The target is a DUF732 domain-containing protein from Mycobacterium paragordonae.

Target sequence: MVAGSAYADPVENAPADGVDTSSPSYQLGYHQTFSDYEIVASRMRAEGFGLEDIEISGRVDAVCANEAQSVQSTPELTGPEFMRGCADAVESLVQAKIAS

Starting nanobody, numbered sequentially along the chain: QVQLVQSGGGLVQAGGSLRLSCAASVRNFRPVYVGWYRQAPGKQRELVADIRGRRSPNYADSGKGRFTISRDNAKNTVYLQMNRLKPEDTAVYYCHADFPLLVGGEAWGQGTQVTVSS

Structure prediction before any mutation:
């Protein structure tokens, strides 16, 4: 019997801390956070606020704690991989100049 | 839940000054709206002053030139400096803040009585 499998192969560009970016927890944290803050940013821009007012990169721990608390149906998915997904979403929003 | 705790009101003679304070319970987010309102007996609540984002402060005519709104972002505290007070300024003063980057981030303070004696 062969012990190896295809999904044991290294993930290309895997994070340095070994976080599994394919996990449901990571994916939930990333996509929920990105979507929530994209919506908030769009509303703030429509009200005349600028990018400098949509500042989240200096408070990632607070952002991600709040995102985790908002999860109602799958609270078991809000562990460390969720938090990493959320932090990566914040970085993506900043790189896209949607938030700062 | 964001909570706003007010202080600094009281009784003062006409011509005097008071500084109202409003401290937010949130430490890691800054508001994008802060404002002061007042309500005198038998009257509707009215705006006194506000700050929206990075814009210059806005003042109601009743206090323009006498009142100054400011904030200390390190303390998440907003102030209303009221100078040359008149009996007509007698009211309960309320602070209002909105933290749109935080779910449930809109709040009102508990109210602070200001009484200006003639």
């Amino acid at each position: 019997m062969v012990a190896g499998s295809a999904y044991a192969d290294p993930v290309e560009n895997a994070p340095a801390d070994g976080v599994d970016t394919s996990s449901p927890s990571y994916q939930l944290g990333y996509h929920q956070t990105f979507s929530d803050y994209e919506i908030v940013a769009s509303r703030m821009r429509a009200e005349g606020f600028g990018l400098e007012d949509i500042e989240i990169s200096g408070r990632v721990d607070a952002v991600c704690a709040n995102e985790a608390q908002s999860v109602q149906s799958t609270p078991e998915l809000t562990g460390p991989e969720f938090m990493r997904g959320c932090a990566d979403a914040v970085e993506s929003l900043v790189q896209a100049k949607i938030a700062s | 839940q964001v909570q706003l705790v007010q202080s600094g009101g009281g009784l003062v003679q006409a011509g005097g000054s008071l500084r109202l304070s409003c401290a937010a319970s949130v430490r890691n987010f800054r508001p994008v709206y802060v404002g002061w309102y007042r309500q005198a007996p038998g009257k509707q609540r009215e705006l006194v002053a506000d700050i929206r984002g990075r814009r210059s402060p806005n003042y109601a005519d009743s206090g323009k030139g006498r009142f100054t709104i400011s904030r200390d972002n390190a303390k998440n505290t907003v102030y209303l400096q009221m100078n040359r007070l008149k009996p007509e300024d007698t009211a309960v003063y309320y602070c209002h803040a909105d933290f749109p980057l935080l779910v449930g981030g809109e709040a009102w303070g508990q109210g602070t009585q200001v009484t200006v004696s003639s």

All structures and binding outcomes here are computational predictions, and none has been measured.

## Trial 1: Two CDR3 leucines

The starting nanobody is the first reference, the design to beat, and has no reliable pose to show what Leu101 and Leu102 touch. What does L101R + L102I do?

Result: Predicted binding is reduced. The variant has no reliable pose either, so contacts offer no explanation.

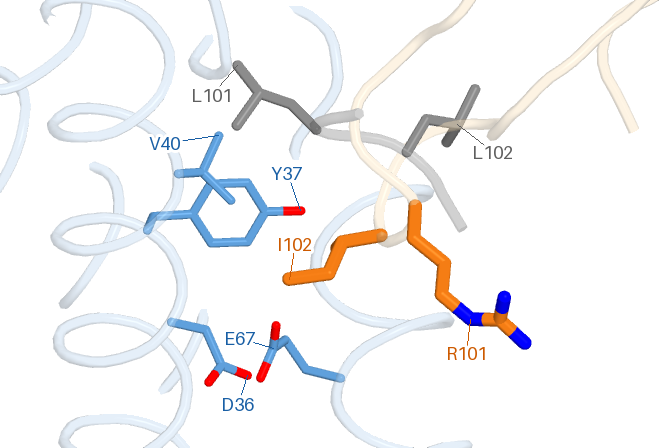
L101R + L102I near target Asp36, Tyr37, Val40 and Glu67, with the old binder laid onto the new pose (old side chains gray, new orange, target residues blue). Only one of the repeated predictions is pictured each time, with dashes for its possible hydrogen bonds; the text follows the consensus of the predictions, so the two can differ.

## Trial 2: Arg27 and Pro31

These CDR1 residues likewise have no known partners. How does R27W + P31I fare?

Result: The modelled interface improves greatly, making this the reference. Trp27 lies against target Arg59 and Ala62, and Ile31 against target Met44, Phe49 and Asp53. Added nonpolar surface probably anchors the loop, though the swaps share the credit.

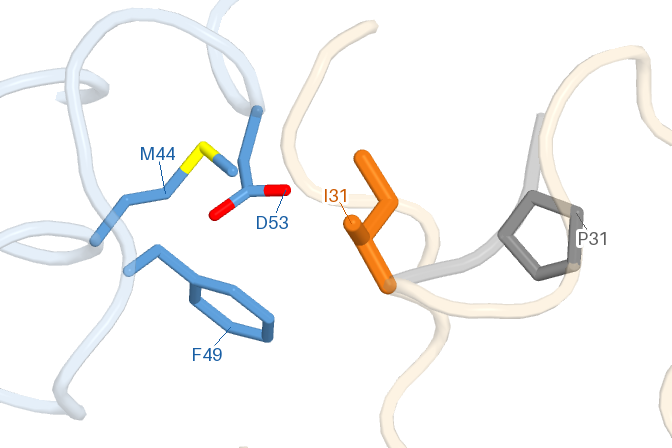
P31I with target Met44, Phe49 and Asp53.

## Trial 3: Asp98

Asp98 in CDR3 makes no consistent target contact. Does D98E, one methylene longer, matter?

Result: Predicted binding is improved, and the swap is kept. Glu98 also lacks a consistent partner, but binder Leu101, Leu102 and Val103 gain contacts with target Glu55, Ala62 and Tyr37, respectively, while binder Tyr33 leaves target Phe49. The benefit may come indirectly, through loop shape.

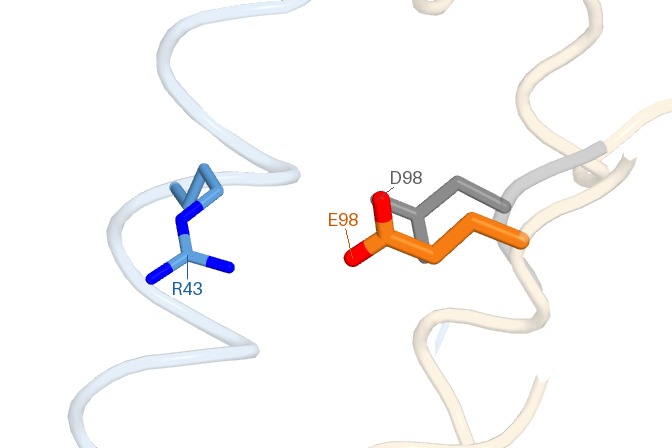
D98E with target Arg43.

## Trial 4: Pro100 and Leu101

In CDR3, Pro100 rests on target Met44. Leu101 touches target Met44, Ile54, Glu55 and Ile56, and makes a backbone hydrogen bond to target Tyr37. What follows from P100V + L101F?

Result: By the model, the variant is far less likely to bind. In a different pose, Val100 meets target Arg43, while Phe101 touches target Tyr37 and Val40 and makes a backbone hydrogen bond to Arg43. Lost proline rigidity or added aromatic bulk could spoil the original fit.

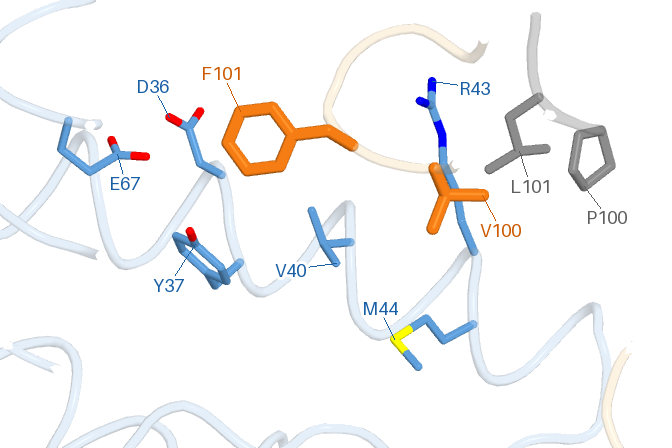
P100V + L101F near target Tyr37, Val40, Arg43 and Met44, with the old binder laid onto the new pose.

## Trial 5: Trp27 and Ile31

Trp27 now touches target Arg59, and Ile31 touches target Met44, Phe49 and Asp53. What happens when W27R + I31P restores the original CDR1?

Result: The modelled interface deteriorates. Arg27 finds no lasting partner, and Pro31 keeps only target Phe49. This supports the idea that the larger nonpolar pair anchors CDR1, without separating their contributions.

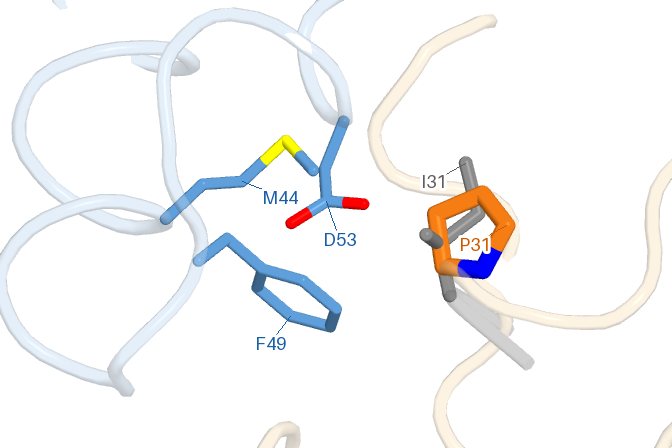
I31P with target Met44, Phe49 and Asp53.

## Trial 6: Arg52

The binder's CDR2 Arg52 only grazes target Glu47. What is the effect of R52Y?

Result: Predicted binding is essentially unchanged, and the reference stays. Tyr52 grazes the same glutamate, although binder Arg54 and Arg55 lose their contacts with it. A positive charge appears dispensable at position 52.

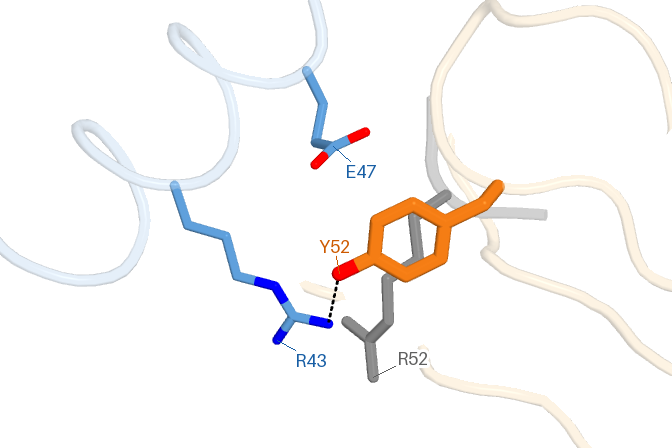
R52Y with target Arg43 and Glu47.

## Trial 7: Leu102

Leu102 in CDR3 sits against target Ala62, Val63 and Asn66. How does the isomer swap L102I compare?

Result: The model makes this variant less likely to bind. Ile102 only brushes target Tyr37, Arg59 and Asn66, and binder Leu101 loses target Ile56. Branching nearer the backbone probably fits this helical surface poorly.

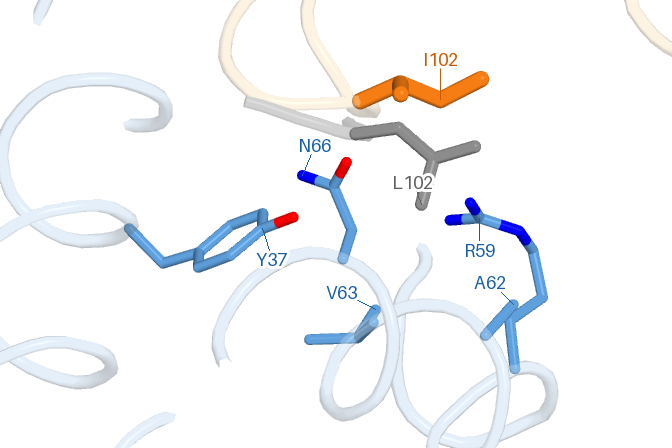
L102I with target Tyr37, Arg59, Ala62, Val63 and Asn66.

## Trial 8: Arg30

Arg30 in CDR1 forms a salt bridge with target Asp53. Where does R30Y lead?

Result: Predicted binding is sharply reduced, and no reliable pose remains. Tyrosine cannot supply the positive charge, which may help orient the binder at this stage.

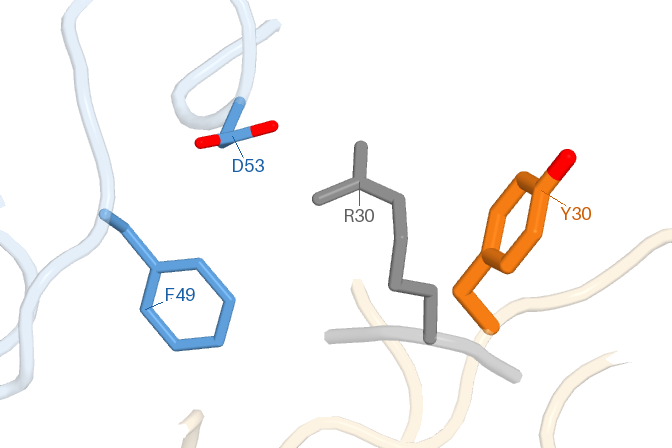
R30Y near target Phe49 and Asp53, with the variant laid onto the earlier design's pose.

## Trial 9: Arg52 again

Binder Arg52 still makes only glancing contact with target Glu47. What about R52L?

Result: The modelled interface deteriorates badly. Leu52 has no consistent partner, binder Arg54 loses its backbone hydrogen bond to target Glu47, and Trp27 leaves target Arg59. Since tyrosine is tolerated, this position may prefer a long side chain with a polar tip, but the contacts do not explain so large a drop.

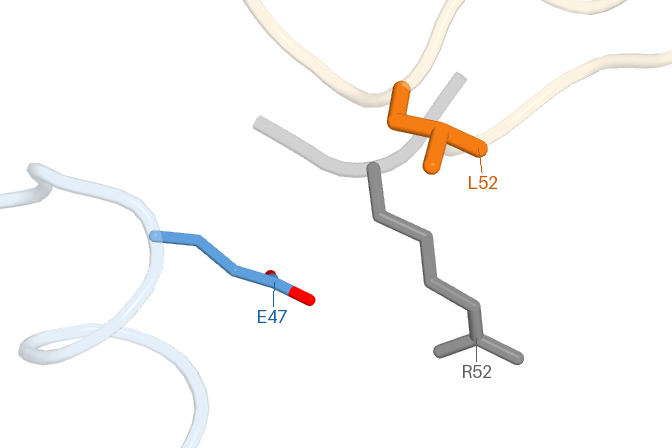
R52L with target Glu47.

## Trial 10: Gly53

Binder Gly53 in CDR2 lightly touches target Glu47 and Phe49. What does G53D change?

Result: Predicted binding is reduced. The new aspartate grazes target Glu47, and binder Arg55 loses its contact there. Repulsion between the acids, or loss of glycine's flexibility, could be responsible.

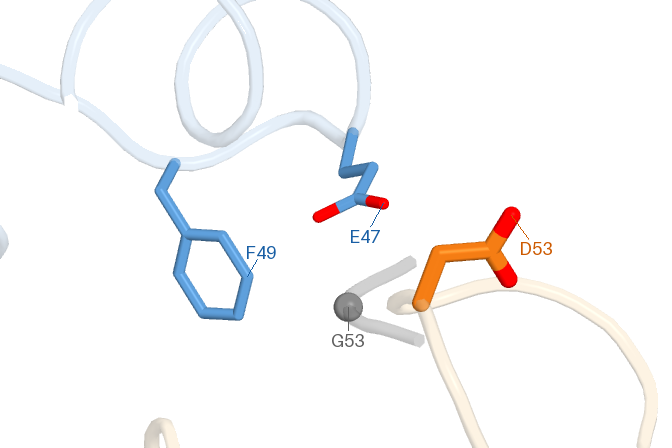
G53D with target Glu47 and Phe49.

## Trial 11: Pro100 and Leu101 again

Pro100 and Leu101 share target Met44, and Leu101 also reaches target Tyr37 and residues 54 to 56. How does P100L + L101I perform?

Result: Binding becomes much less likely, by the model. The pose changes: Leu100 takes over target Met44, Ile54, Glu55 and Ile56, leaving Ile101 skimming target Tyr37, Val40 and Asn66. Covering that patch with a leucine seems insufficient unless the rest of the loop stays in place.

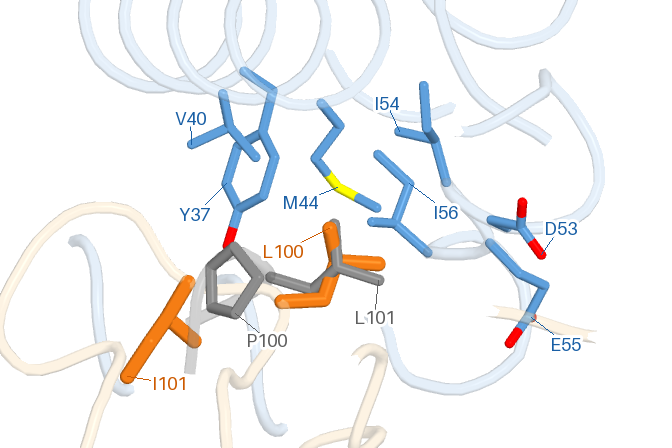
P100L + L101I with target Tyr37, Val40, Met44, Ile54, Glu55 and Ile56.

## Trial 12: Phe99 and Val103

In CDR3, Phe99 has no consistent partner, while Val103 touches target Asp36 and Tyr37 and makes a backbone hydrogen bond to target Asn66. What comes of F99D + V103Q?

Result: The modelled interface improves, and this becomes the reference. Asp99 forms a salt bridge with target Arg59, and Gln103 keeps only the backbone bond. Binder Leu101 and Leu102 gain packing on target Tyr37 and Arg59, respectively. The charge pair is a plausible cause, though this trial cannot separate the swaps.

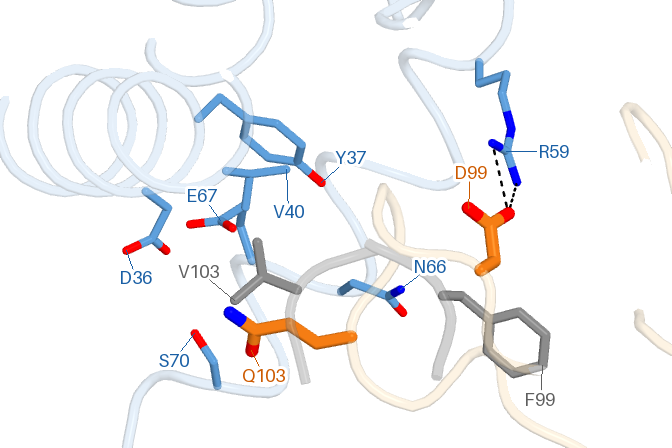
F99D + V103Q with target Asp36, Tyr37, Arg59 and Asn66.

## Trial 13: Ile31

Ile31 lies against target Phe49 and Asp53. What does the larger ring of I31W do?

Result: Predicted binding is greatly reduced. Trp31 keeps only target Asp53, and binder Arg54 loses its backbone bond to target Glu47, despite new CDR2 contacts elsewhere. The indole may be too bulky to sit where isoleucine does.

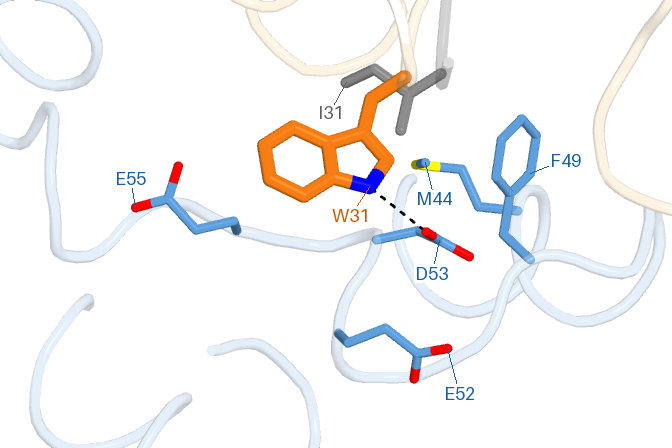
I31W with target Met44, Phe49, Glu52, Asp53 and Glu55.

## Trial 14: Asp99

Asp99 pairs with target Arg59. What happens when D99F restores phenylalanine while Gln103 stays?

Result: This variant is less likely to bind, by the model. Phe99 finds no regular partner, and binder Leu101 loses target Tyr37 and Ile54. This isolates a contribution from Asp99, whose salt bridge probably helps position CDR3.

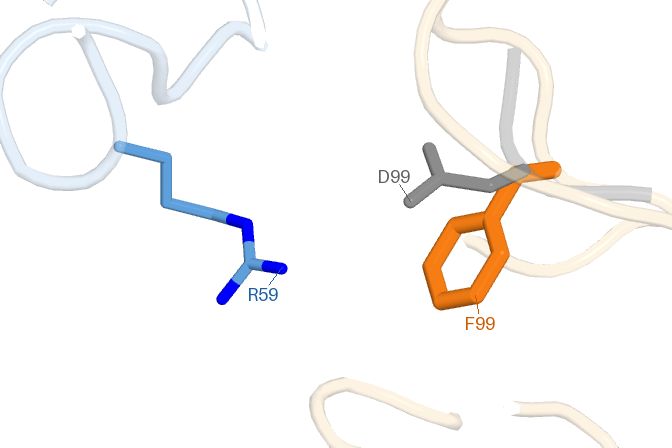
D99F with target Arg59.

## Trial 15: Gly53 and Asp99

Binder Gly53 brushes target Glu47 and Phe49, and Asp99 bridges to target Arg59. How does G53M + D99E fare?

Result: The modelled interface deteriorates steeply. Met53 rests on target Phe49 and Glu99 keeps the salt bridge, but binder Tyr33 and Arg54 lose contacts with target Glu47. Methionine may crowd CDR2, or the longer acid may displace CDR3; neither swap is tested alone.

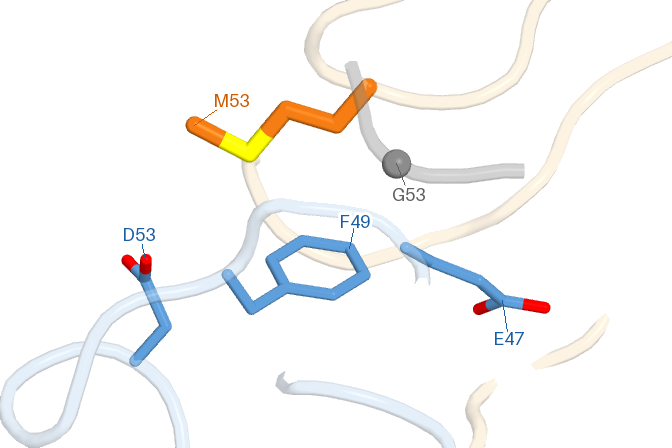
G53M with target Glu47, Phe49 and Asp53.

## Trial 16: Arg30 and Leu101

Arg30 now only grazes target Phe49. Leu101 packs against target Tyr37, Met44, Ile54 and Ile56, with a backbone bond to Tyr37. What is the effect of R30L + L101V?

Result: Predicted binding is heavily reduced, and the pose shifts. Leu30 meets target Arg59, while Val101 keeps the backbone bond and touches target Met44, Ile54 and Arg59. Binder Ile31 loses both its partners. Valine's shorter reach or the missing arginine could be the cause.

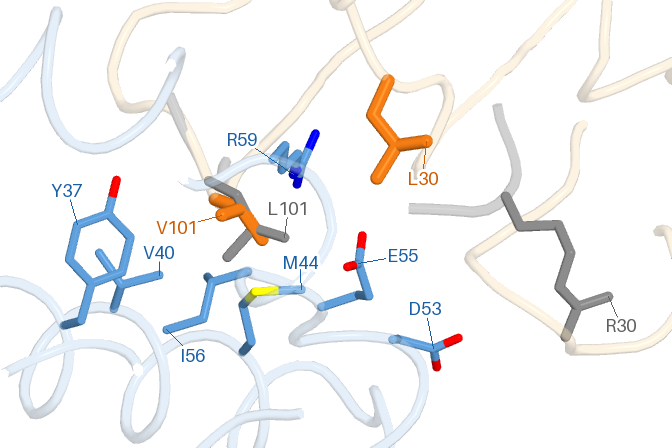
R30L + L101V with target Tyr37, Met44, Asp53, Ile56 and Arg59.

## Trial 17: Asp99 again

The reference retains the bridge between Asp99 and target Arg59. What does D99G do?

Result: The model finds binding far less likely. The binder adopts another pose, with Gly99 just brushing target Arg43. Glycine removes the charge and may also loosen CDR3, which could explain why it fares worse than phenylalanine.

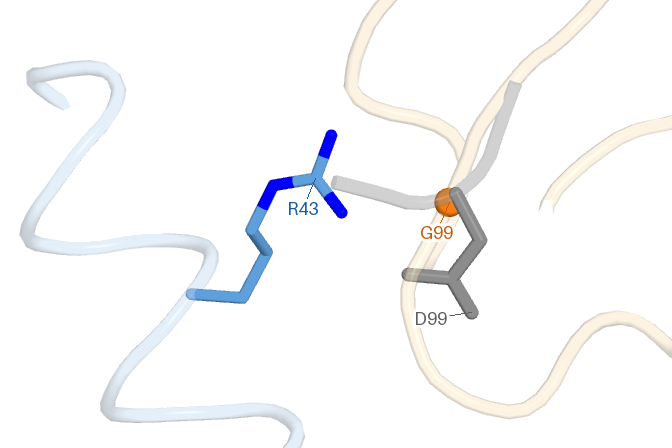
D99G near target Arg43, with the old binder laid onto the new pose.

## Trial 18: Serine at 99

How does D99S, which is polar but uncharged, compare with the aspartate that pairs with target Arg59?

Result: Predicted binding is reduced. Ser99 has no consistent contact, and binder Leu101 again loses target Tyr37 and Ile54. Polarity alone apparently cannot replace the charge.

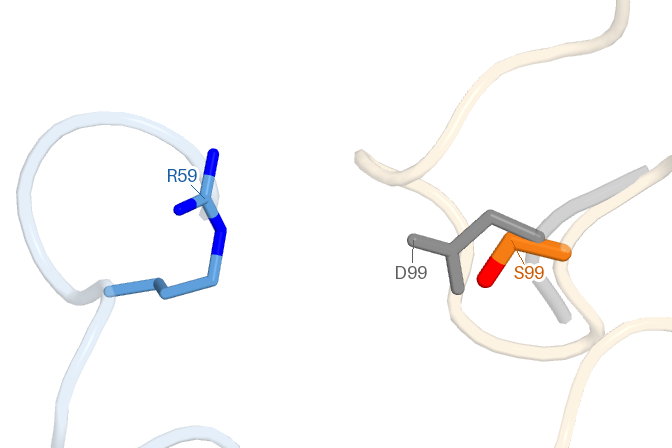
D99S with target Arg59.

## What this target wants

The best design comes from trial 12 and carries R27W + P31I + D98E + F99D + V103Q. Its interface is confidently modelled, and its predicted binding is greatly improved over the start.

Final sequence: QVQLVQSGGGLVQAGGSLRLSCAASVWNFRIVYVGWYRQAPGKQRELVADIRGRRSPNYADSGKGRFTISRDNAKNTVYLQMNRLKPEDTAVYYCHAEDPLLQGGEAWGQGTQVTVSS

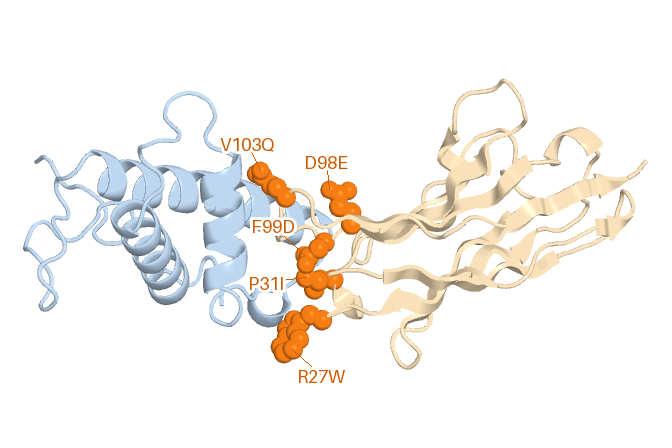
The final complex, with the target pale blue, the binder pale orange and side chains that differ from the start as orange spheres.

In CDR3, the predictions favor Asp99 opposite target Arg59, Pro100 on target Met44, Leu101 among target Tyr37, Met44, Ile54 and Ile56, and Leu102 against target Arg59, Ala62 and Val63. Glu98 seems to help indirectly. Gln103 bonds to target Asn66 through its backbone, and its side chain's value is unresolved.

In CDR1, they favor nonpolar Trp27 on target Arg59 together with medium-sized Ile31 on target Phe49 and Asp53, and keeping Arg30. Binder Tyr33, Arg54 and Arg55 gather around target Glu47, though none is swapped directly. The predictions prefer glycine at binder position 53 and accept arginine or tyrosine at 52.

They disfavor uncharged residues at binder position 99, tryptophan at 31, tyrosine at 30, leucine at 52, aspartate at 53 and isoleucine at 102. Every paired swap involving Pro100 or Leu101 also lowers predicted binding, which suggests that this target needs the right loop shape as well as nonpolar side chains.